User: The target is a DUF1788 domain-containing protein from Lactobacillaceae.

Target sequence: MEEFETLSDKFERLEKKILKEDFQNNAGLSNEIGYYIFTYNPKLELEVRDRIIDLQKNMSSSLSIKIFNIYEVVMDYINHFQYQQPLIQMEKSDGLNEVSVQINNVLEMDEDNNIIVQHINSNLQSTKSVIFLTGIGQIYPILRAHKILNTMTQIIDQYPVIMFYPGNYDGLNLKAFGKVEDSNYYRAFSI

Starting minibinder: MSEEERKKLIEKLRKYIEEKFILILIKGFSIPEVMAEIKKAVEEGDYEKAKRIAEEFLKEVEER

In silico complex, binder last:
Amino acid sequence: MEEFETLSDKFERLEKKILKEDFQNNAGLSNEIGYYIFTYNPKLELEVRDRIIDLQKNMSSSLSIKIFNIYEVVMDYINHFQYQQPLIQMEKSDGLNEVSVQINNVLEMDEDNNIIVQHINSNLQSTKSVIFLTGIGQIYPILRAHKILNTMTQIIDQYPVIMFYPGNYDGLNLKAFGKVEDSNYYRAFSI
Amino acid sequence: MSEEERKKLIEKLRKYIEEKFILILIKGFSIPEVMAEIKKAVEEGDYEKAKRIAEEFLKEVEER
């Protein structure tokens, strides 16, 4: 179905959508979830990043777009507390699955108000904004898209949120990079 | 090479790369992206290219 839609067409559709008053206000309704997933071909990652920045700049007079690169948020936290060497050593001794568990532990991902959500929330203001989540492919599989969405929706409900996801989403199943099982998330709209 | 042998090669190269996952992550490289290149080389029947892609990727990760 989307094989005939170019990236440019998809960004044009996104731009029209985020400018609509009802989109911008939907996140303020108590029983509606303003969370959306923008899927893209992973090979277009660099172009997607450029277009996101351009969209933010082009919209700055009309709409505040707050961009959070999840990979950078996580790396900044890891580097700030100097966890690099313990994590590298743990991968060598115990393997990637154990490292993934420990990264999720230090990010407090068992809590809805985890380190990532706290960072995002502390960088939001009372102005009308749209939140863009990026960097999902860079942090996969250490931190899964559904985990971010599940915890974030519990705390951050005043703004529409768009996750840029390198893969597929059919309203039920997330598939990273087109084929890799990621997990289920039922509470977002596909863009 | 049979389809099963090609799948085993791809998995072997994935495990080889993933032994350095945290280093790859810290330096900002992409395992899914390099695996897509490896899979394409395997699908084209160029198995030596697939092995070379994996080896050169880790060399670049180590050197950068």
């Amino acid at each position: 179905m989307e094989e005939f839609e170019t990236l440019s067409d998809k960004f044009e559709r996104l731009e029209k959508k985020i400018l609509k008053e009802d989109f911008q206000n939907n996140a303020g309704l108590s029983n509606e979830i303003g969370y959306y997933i923008f899927t893209y071909n992973p090979k277009l990652e660099l172009e997607v990043r450029d277009r996101i920045i351009d969209l933010q700049k082009n919209m700055s007079s009309s709409l505040s777009i707050k961009i959070f690169n999840i990979y950078e948020v996580v790396m900044d936290y890891i580097n700030h507390f100097q966890y690099q060497q313990p994590l590298i050593q743990m991968e060598k001794s115990d393997g990637l699955n154990e490292v993934s568990v420990q990264i999720n532990n230090v990010l407090e991902m068992d809590e809805d108000n985890n380190i990532i959500v706290q960072h995002i929330n502390s960088n939001l203001q009372s102005t009308k904004s749209v939140i863009f989540l990026t960097g999902i492919g860079q942090i996969y599989p250490i931190l899964r898209a559904h985990k971010i969405l599940n915890t974030m929706t519990q705390i951050i409900d005043q703004y529409p949120v768009i996750m840029f996801y390198p893969g597929n989403y059919d309203g039920l199943n997330l598939k990273a990079f087109g084929k890799v099982e990621d997990s289920n998330y039922y509470r977002a709209f596909s863009i | 090479m049979s389809e099963e042998e090609r799948k085993k090669l791809i998995e072997k190269l994935r495990k080889y790369i993933e032994e350095k996952f945290i280093l790859i992550l810290i330096k900002g490289f992409s395992i899914p992206e390099v695996m897509a290149e490896i899979k394409k080389a395997v699908e084209e029947g160029d198995y030596e290219k697939a092995k070379r892609i994996a080896e050169e990727f880790l060399k670049e990760v180590e050197e950068r």

Advisor: All structures and binding effects described here are computed predictions rather than measurements.

User: What happens with Phe21 to Ile and Ile22 to Leu in the binder's first helix?

Advisor: The variant ranks lower than the start, which remains the incumbent. Both positions stay hydrophobic, but neither design has a reliably placed binding mode, so contacts cannot explain the difference.

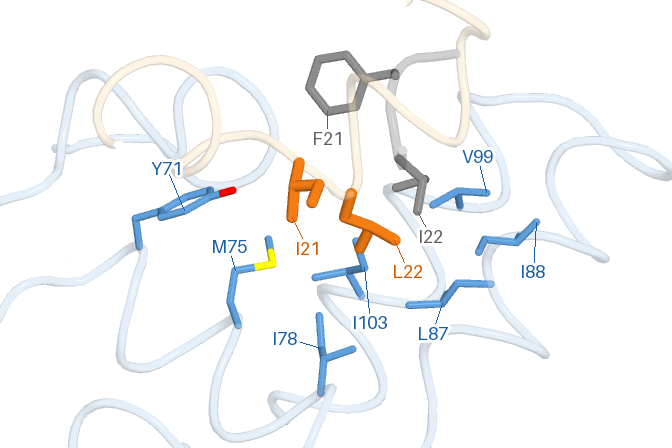
Phe21 to Ile and Ile22 to Leu near target Tyr71, Leu87 and Ile88, with old side chains gray, new ones orange and target residues blue. In every panel, a dashed line is a polar contact in that particular model; the discussion ignores those that don't recur across predictions.

User: And Leu25 to Met with Ile26 to Leu, further along that helix?

Advisor: This pair is inferior by the score and is dropped. Its placement on the target is just as uncertain, leaving no structural explanation.

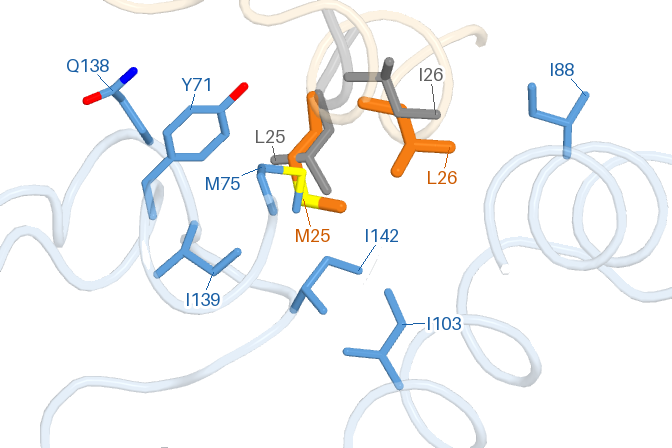
Leu25 to Met and Ile26 to Leu near target Tyr71, Met75 and Ile88.

User: What about Leu23 to Met, in the same helix?

Advisor: It is predicted to be advantageous and becomes the incumbent. The binder now takes a defined position, with Met23 against target Ile88. Methionine's flexible, unbranched chain may fit that hydrophobic neighbor more easily.

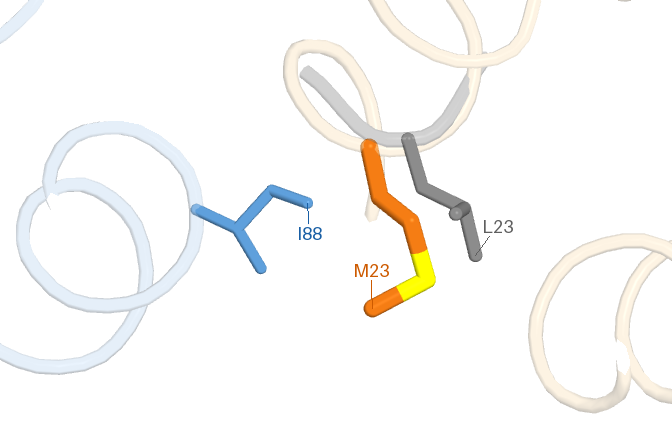
Leu23 to Met beside target Ile88.

User: How does Ile26 to Asn fare with Lys40 to Glu, in the second helix?

Advisor: It ranks far lower, and the incumbent stays. Binder Ile26 rests against target Gln84 and Leu87, while Lys40 has no consistent partner. The variant cannot be placed reliably, and either mutation could contribute.

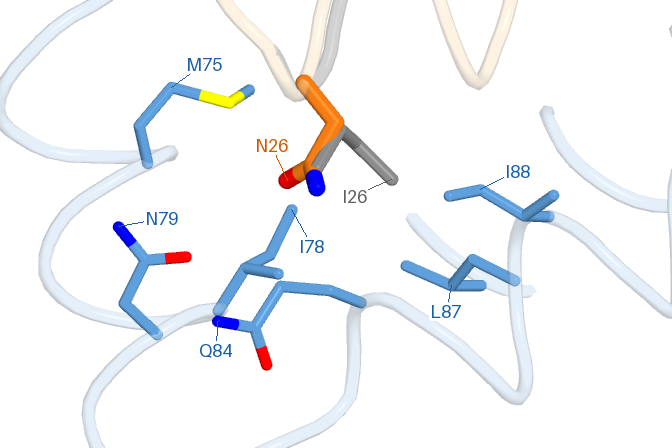
Ile26 to Asn, overlaid on the earlier pose near target Gln84, Leu87 and Ile88.

User: And Lys40 to Glu alone?

Advisor: That ranks worse than the incumbent too, though less severely, suggesting Asn26 adds a cost in this background. The charge reversal leaves the binding mode uncertain, which contacts don't explain, since Lys40 makes no lasting ones.

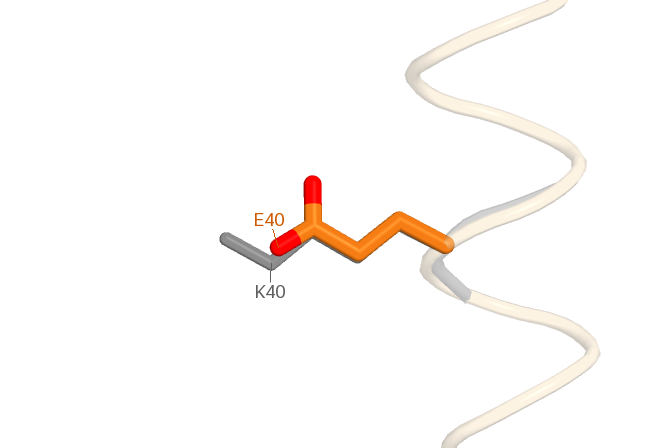
Lys40 to Glu, overlaid on the earlier pose, with no target residue close enough to draw.

User: What about Arg14 to Trp in the first helix, with Pro32 to Ala in the second?

Advisor: The pair is predicted to be very damaging and is discarded. Neither original residue steadily touches the target, so lost contacts don't account for the variant's unresolved placement.

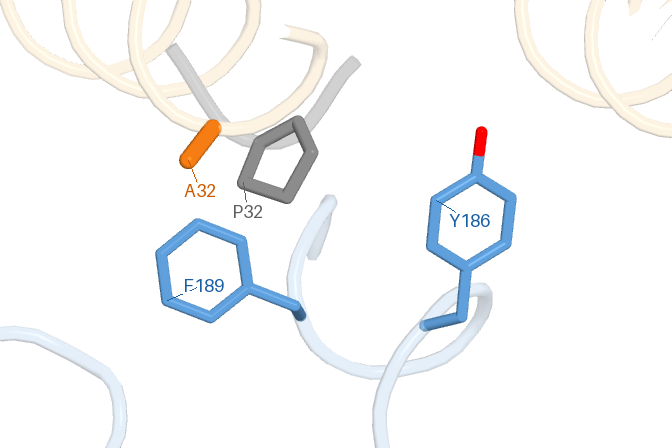
Pro32 to Ala, overlaid on the earlier pose near target Tyr186 and Phe189.

User: How about Ile22 to Asn with Gly28 to Trp, in the connecting loop?

Advisor: This is predicted to bind much worse, so the incumbent holds. Binder Ile22 nestles among target Leu87, Ile88, Glu91, Leu96 and Val99, its backbone hydrogen-bonding to Glu91, while Gly28 only grazes target Tyr71. No dependable pose remains. A polar amide may suit that largely greasy patch poorly, or tryptophan may crowd the loop.

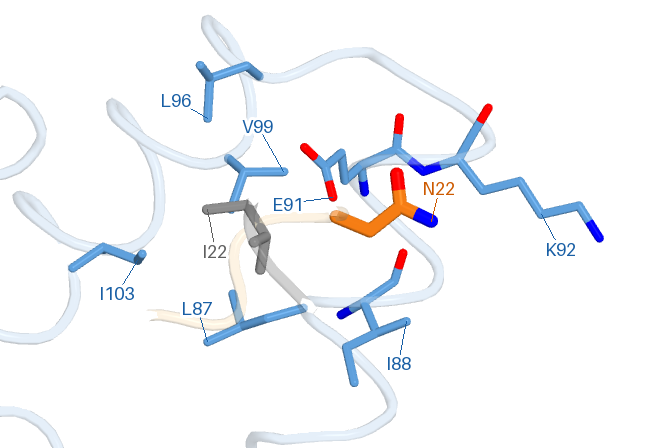
Ile22 to Asn, overlaid on the earlier pose near target Leu87, Ile88, Glu91 and Val99.

User: And Arg14 to Glu with Ile22 to Ser?

Advisor: It ranks far below the incumbent, with no clear binding mode. Binder Arg14 has no stable contact to lose, whereas small, polar serine would leave Ile22's hydrophobic site underfilled. That is a plausible cause, though the charge reversal may also matter.

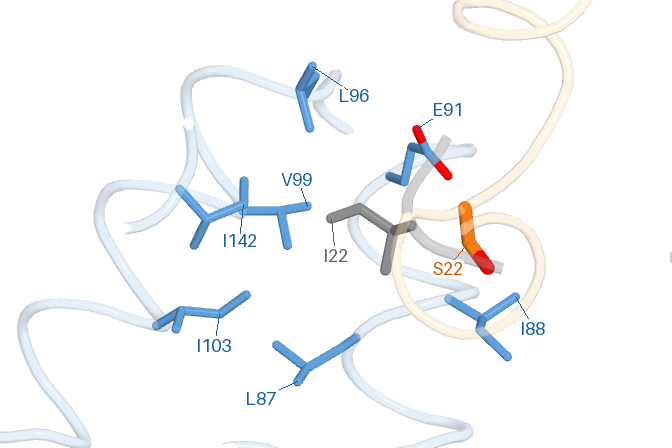
Ile22 to Ser, overlaid on the earlier pose near target Leu87, Ile88, Leu96 and Val99.

User: What does Leu25 to Phe do together with Lys40 to Glu?

Advisor: The variant is superior by the score, and both mutations carry forward. Binder Phe25 keeps leucine's backbone hydrogen bond to target Tyr71 and its packing on Tyr71 and Met75, while also reaching Ile78, Ile139 and Ile142. Binder Glu40 forms a salt bridge with target Lys43.

The pose shifts as well. Binder Glu11 pairs with target Lys179, and binder Ile22 leaves target Leu96. Binder Ile26 trades target Leu87 for Ile88 and gains a backbone hydrogen bond to Tyr71. Since Glu40 alone ranks worse, the larger ring may be what lets the salt bridge form, but Phe25 is untested alone.

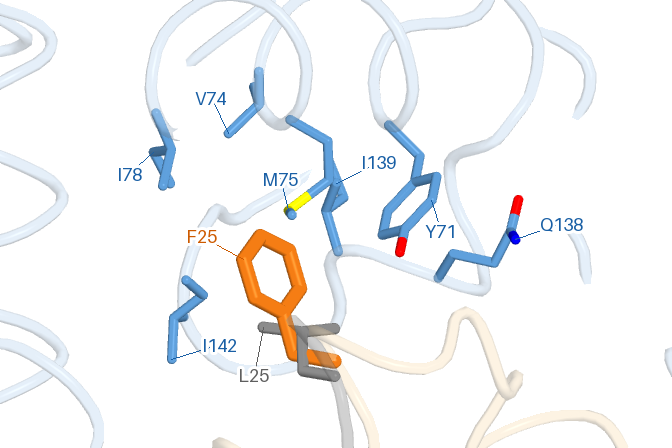
Leu25 to Phe among target Tyr71, Met75, Ile78, Ile139 and Ile142.

User: What about Ser30 to Pro in the loop, with Met35 to Glu in the second helix?

Advisor: The variant ranks much worse and is set aside, its position unresolved. Binder Ser30 only brushes target Gly137 and Gln138, while Met35 lies on target Phe177. Glutamate may be a poor partner for that ring, and proline could strain the loop.

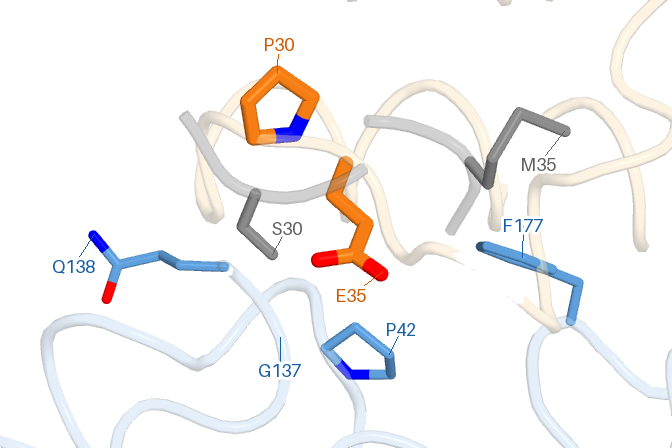
Ser30 to Pro and Met35 to Glu, overlaid on the earlier pose near target Gly137, Gln138 and Phe177.

User: And Ile22 to His with Phe25 to Val?

Advisor: These are predicted to be strongly damaging, and the incumbent stands. No convincing pose emerges. Histidine brings polarity to the patch around target Leu87 and Val99, and valine is probably too short to span target Tyr71, Met75 and Ile78. Their effects can't be separated.

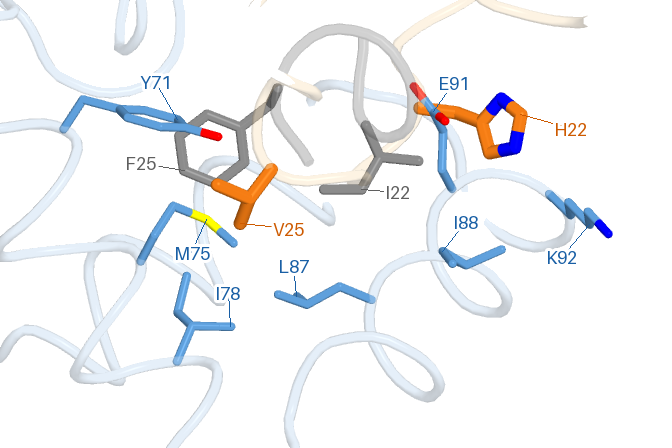
Ile22 to His and Phe25 to Val, overlaid on the earlier pose near target Tyr71, Met75, Leu87 and Ile88.

User: How does Ile22 to Met with Ile26 to Asn compare?

Advisor: It ranks far higher and becomes the incumbent. Binder Met22 retains isoleucine's contacts with target Leu87, Ile88, Glu91 and Val99, including the backbone hydrogen bond. Binder Asn26 gives up packing on target Ile88 and the backbone bond to Tyr71, but now hydrogen-bonds to Gln84. Binder Glu18 also gains contact with target Leu96.

Neither mutation can take sole credit. Asn26 appears in a much worse variant earlier, so its value may depend on Met22 or the shifted pose.

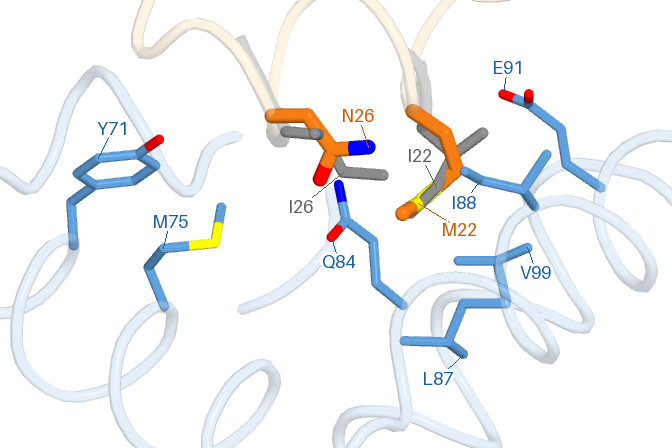
Ile22 to Met and Ile26 to Asn near target Gln84, Leu87, Ile88, Glu91 and Val99.

User: What about Arg14 to Lys with Asn26 to Gly?

Advisor: The pair is predicted to bind far worse and is not kept. Binder Arg14 now lies on target Phe177, close to the like-charged Lys179; lysine keeps that charge but lacks arginine's flat end. Glycine removes the side chain that meets target Gln84 and may loosen the helix. Either could explain why the pose becomes uncertain.

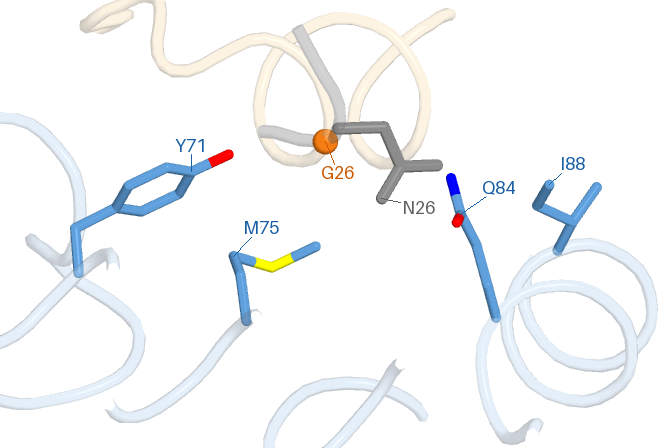
Asn26 to Gly near target Tyr71, Gln84 and Ile88.

User: And Phe21 to Tyr?

Advisor: This single mutation ranks far below the incumbent and leaves no reliable pose. Binder Phe21 sits against target Leu96, Pro141 and Ile142, with a backbone hydrogen bond to Glu91. Tyrosine's extra hydroxyl likely finds neither room nor a partner among those nonpolar side chains.

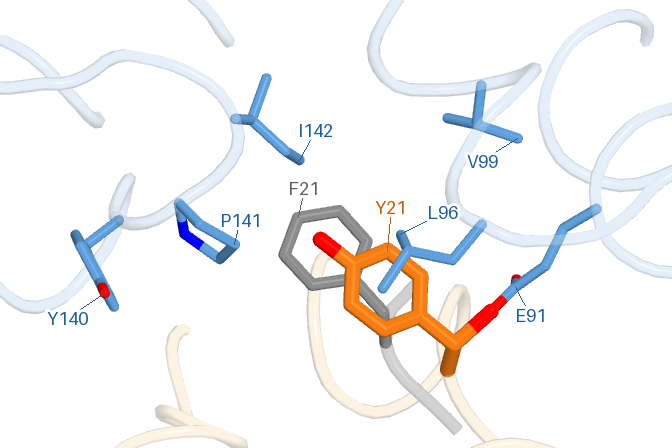
Phe21 to Tyr near target Glu91, Leu96, Pro141 and Ile142.

User: What about Pro32 to Val with Glu40 to Arg?

Advisor: The variant is markedly inferior by the score, with its placement in doubt. Binder Pro32 fits among target Pro42, Gly137, Tyr140, Pro166 and Phe177, where valine may not match its compact ring. Arg40 would replace the salt bridge to target Lys43 with repulsion. Both may contribute.

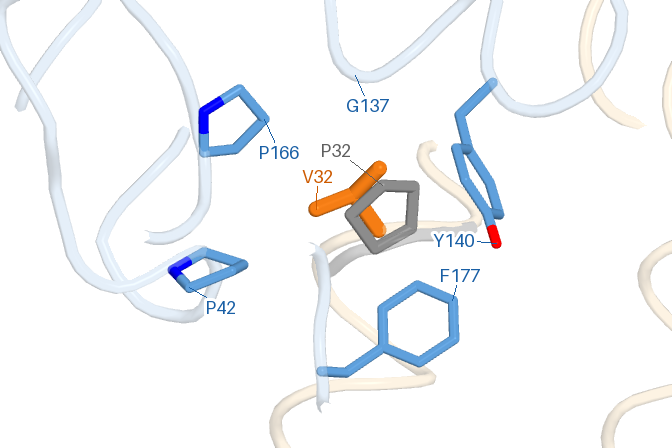
Pro32 to Val, overlaid on the earlier pose near target Pro42, Tyr140, Pro166 and Phe177.

User: Which design is best overall?

Advisor: The incumbent with Met22, Met23, Phe25, Asn26 and Glu40. It ranks far above the start and has a confidently predicted interface, although Met23 no longer shows a target contact.

Final sequence: MSEEERKKLIEKLRKYIEEKFMMIFNKGFSIPEVMAEIKEAVEEGDYEKAKRIAEEFLKEVEER

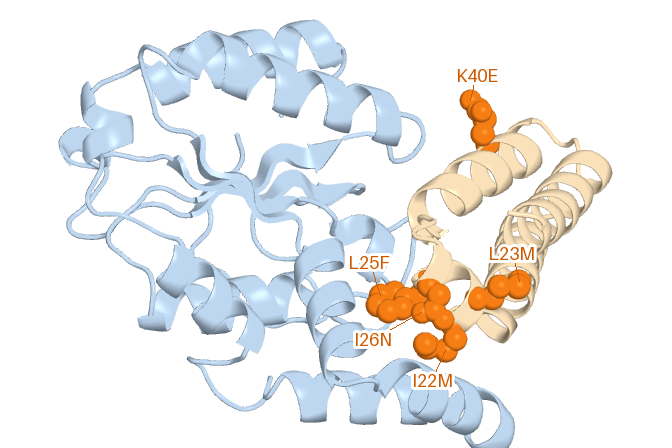
The final complex, with the target pale blue, the binder pale orange and side chains that differ from the start as orange spheres.

User: What does this target want from a binder?

Advisor: The predictions favor a hydrophobic core of contacts from the first helix: binder Phe21 against target Leu96, Pro141 and Ile142; Met22 against Leu87, Ile88 and Val99; and Phe25 against Tyr71, Met75, Ile78 and Ile139. Backbone hydrogen bonds to target Glu91, Tyr71 and Gln138 support it, the last from binder Gly28.

In the second helix, they favor compact Pro32 by target Tyr140 and nonpolar Met35 on target Phe177. In this pose, binder Asn26 suits target Gln84 and binder Glu40 suits target Lys43, though neither helps in the earlier background.

They disfavor a hydroxyl on binder ring 21, polar residues at 22, small ones at 25 or 26, and negative charge at 35 or positive charge at 40. Of these, only the Tyr21 penalty is isolated; the rest are inferred from paired mutations.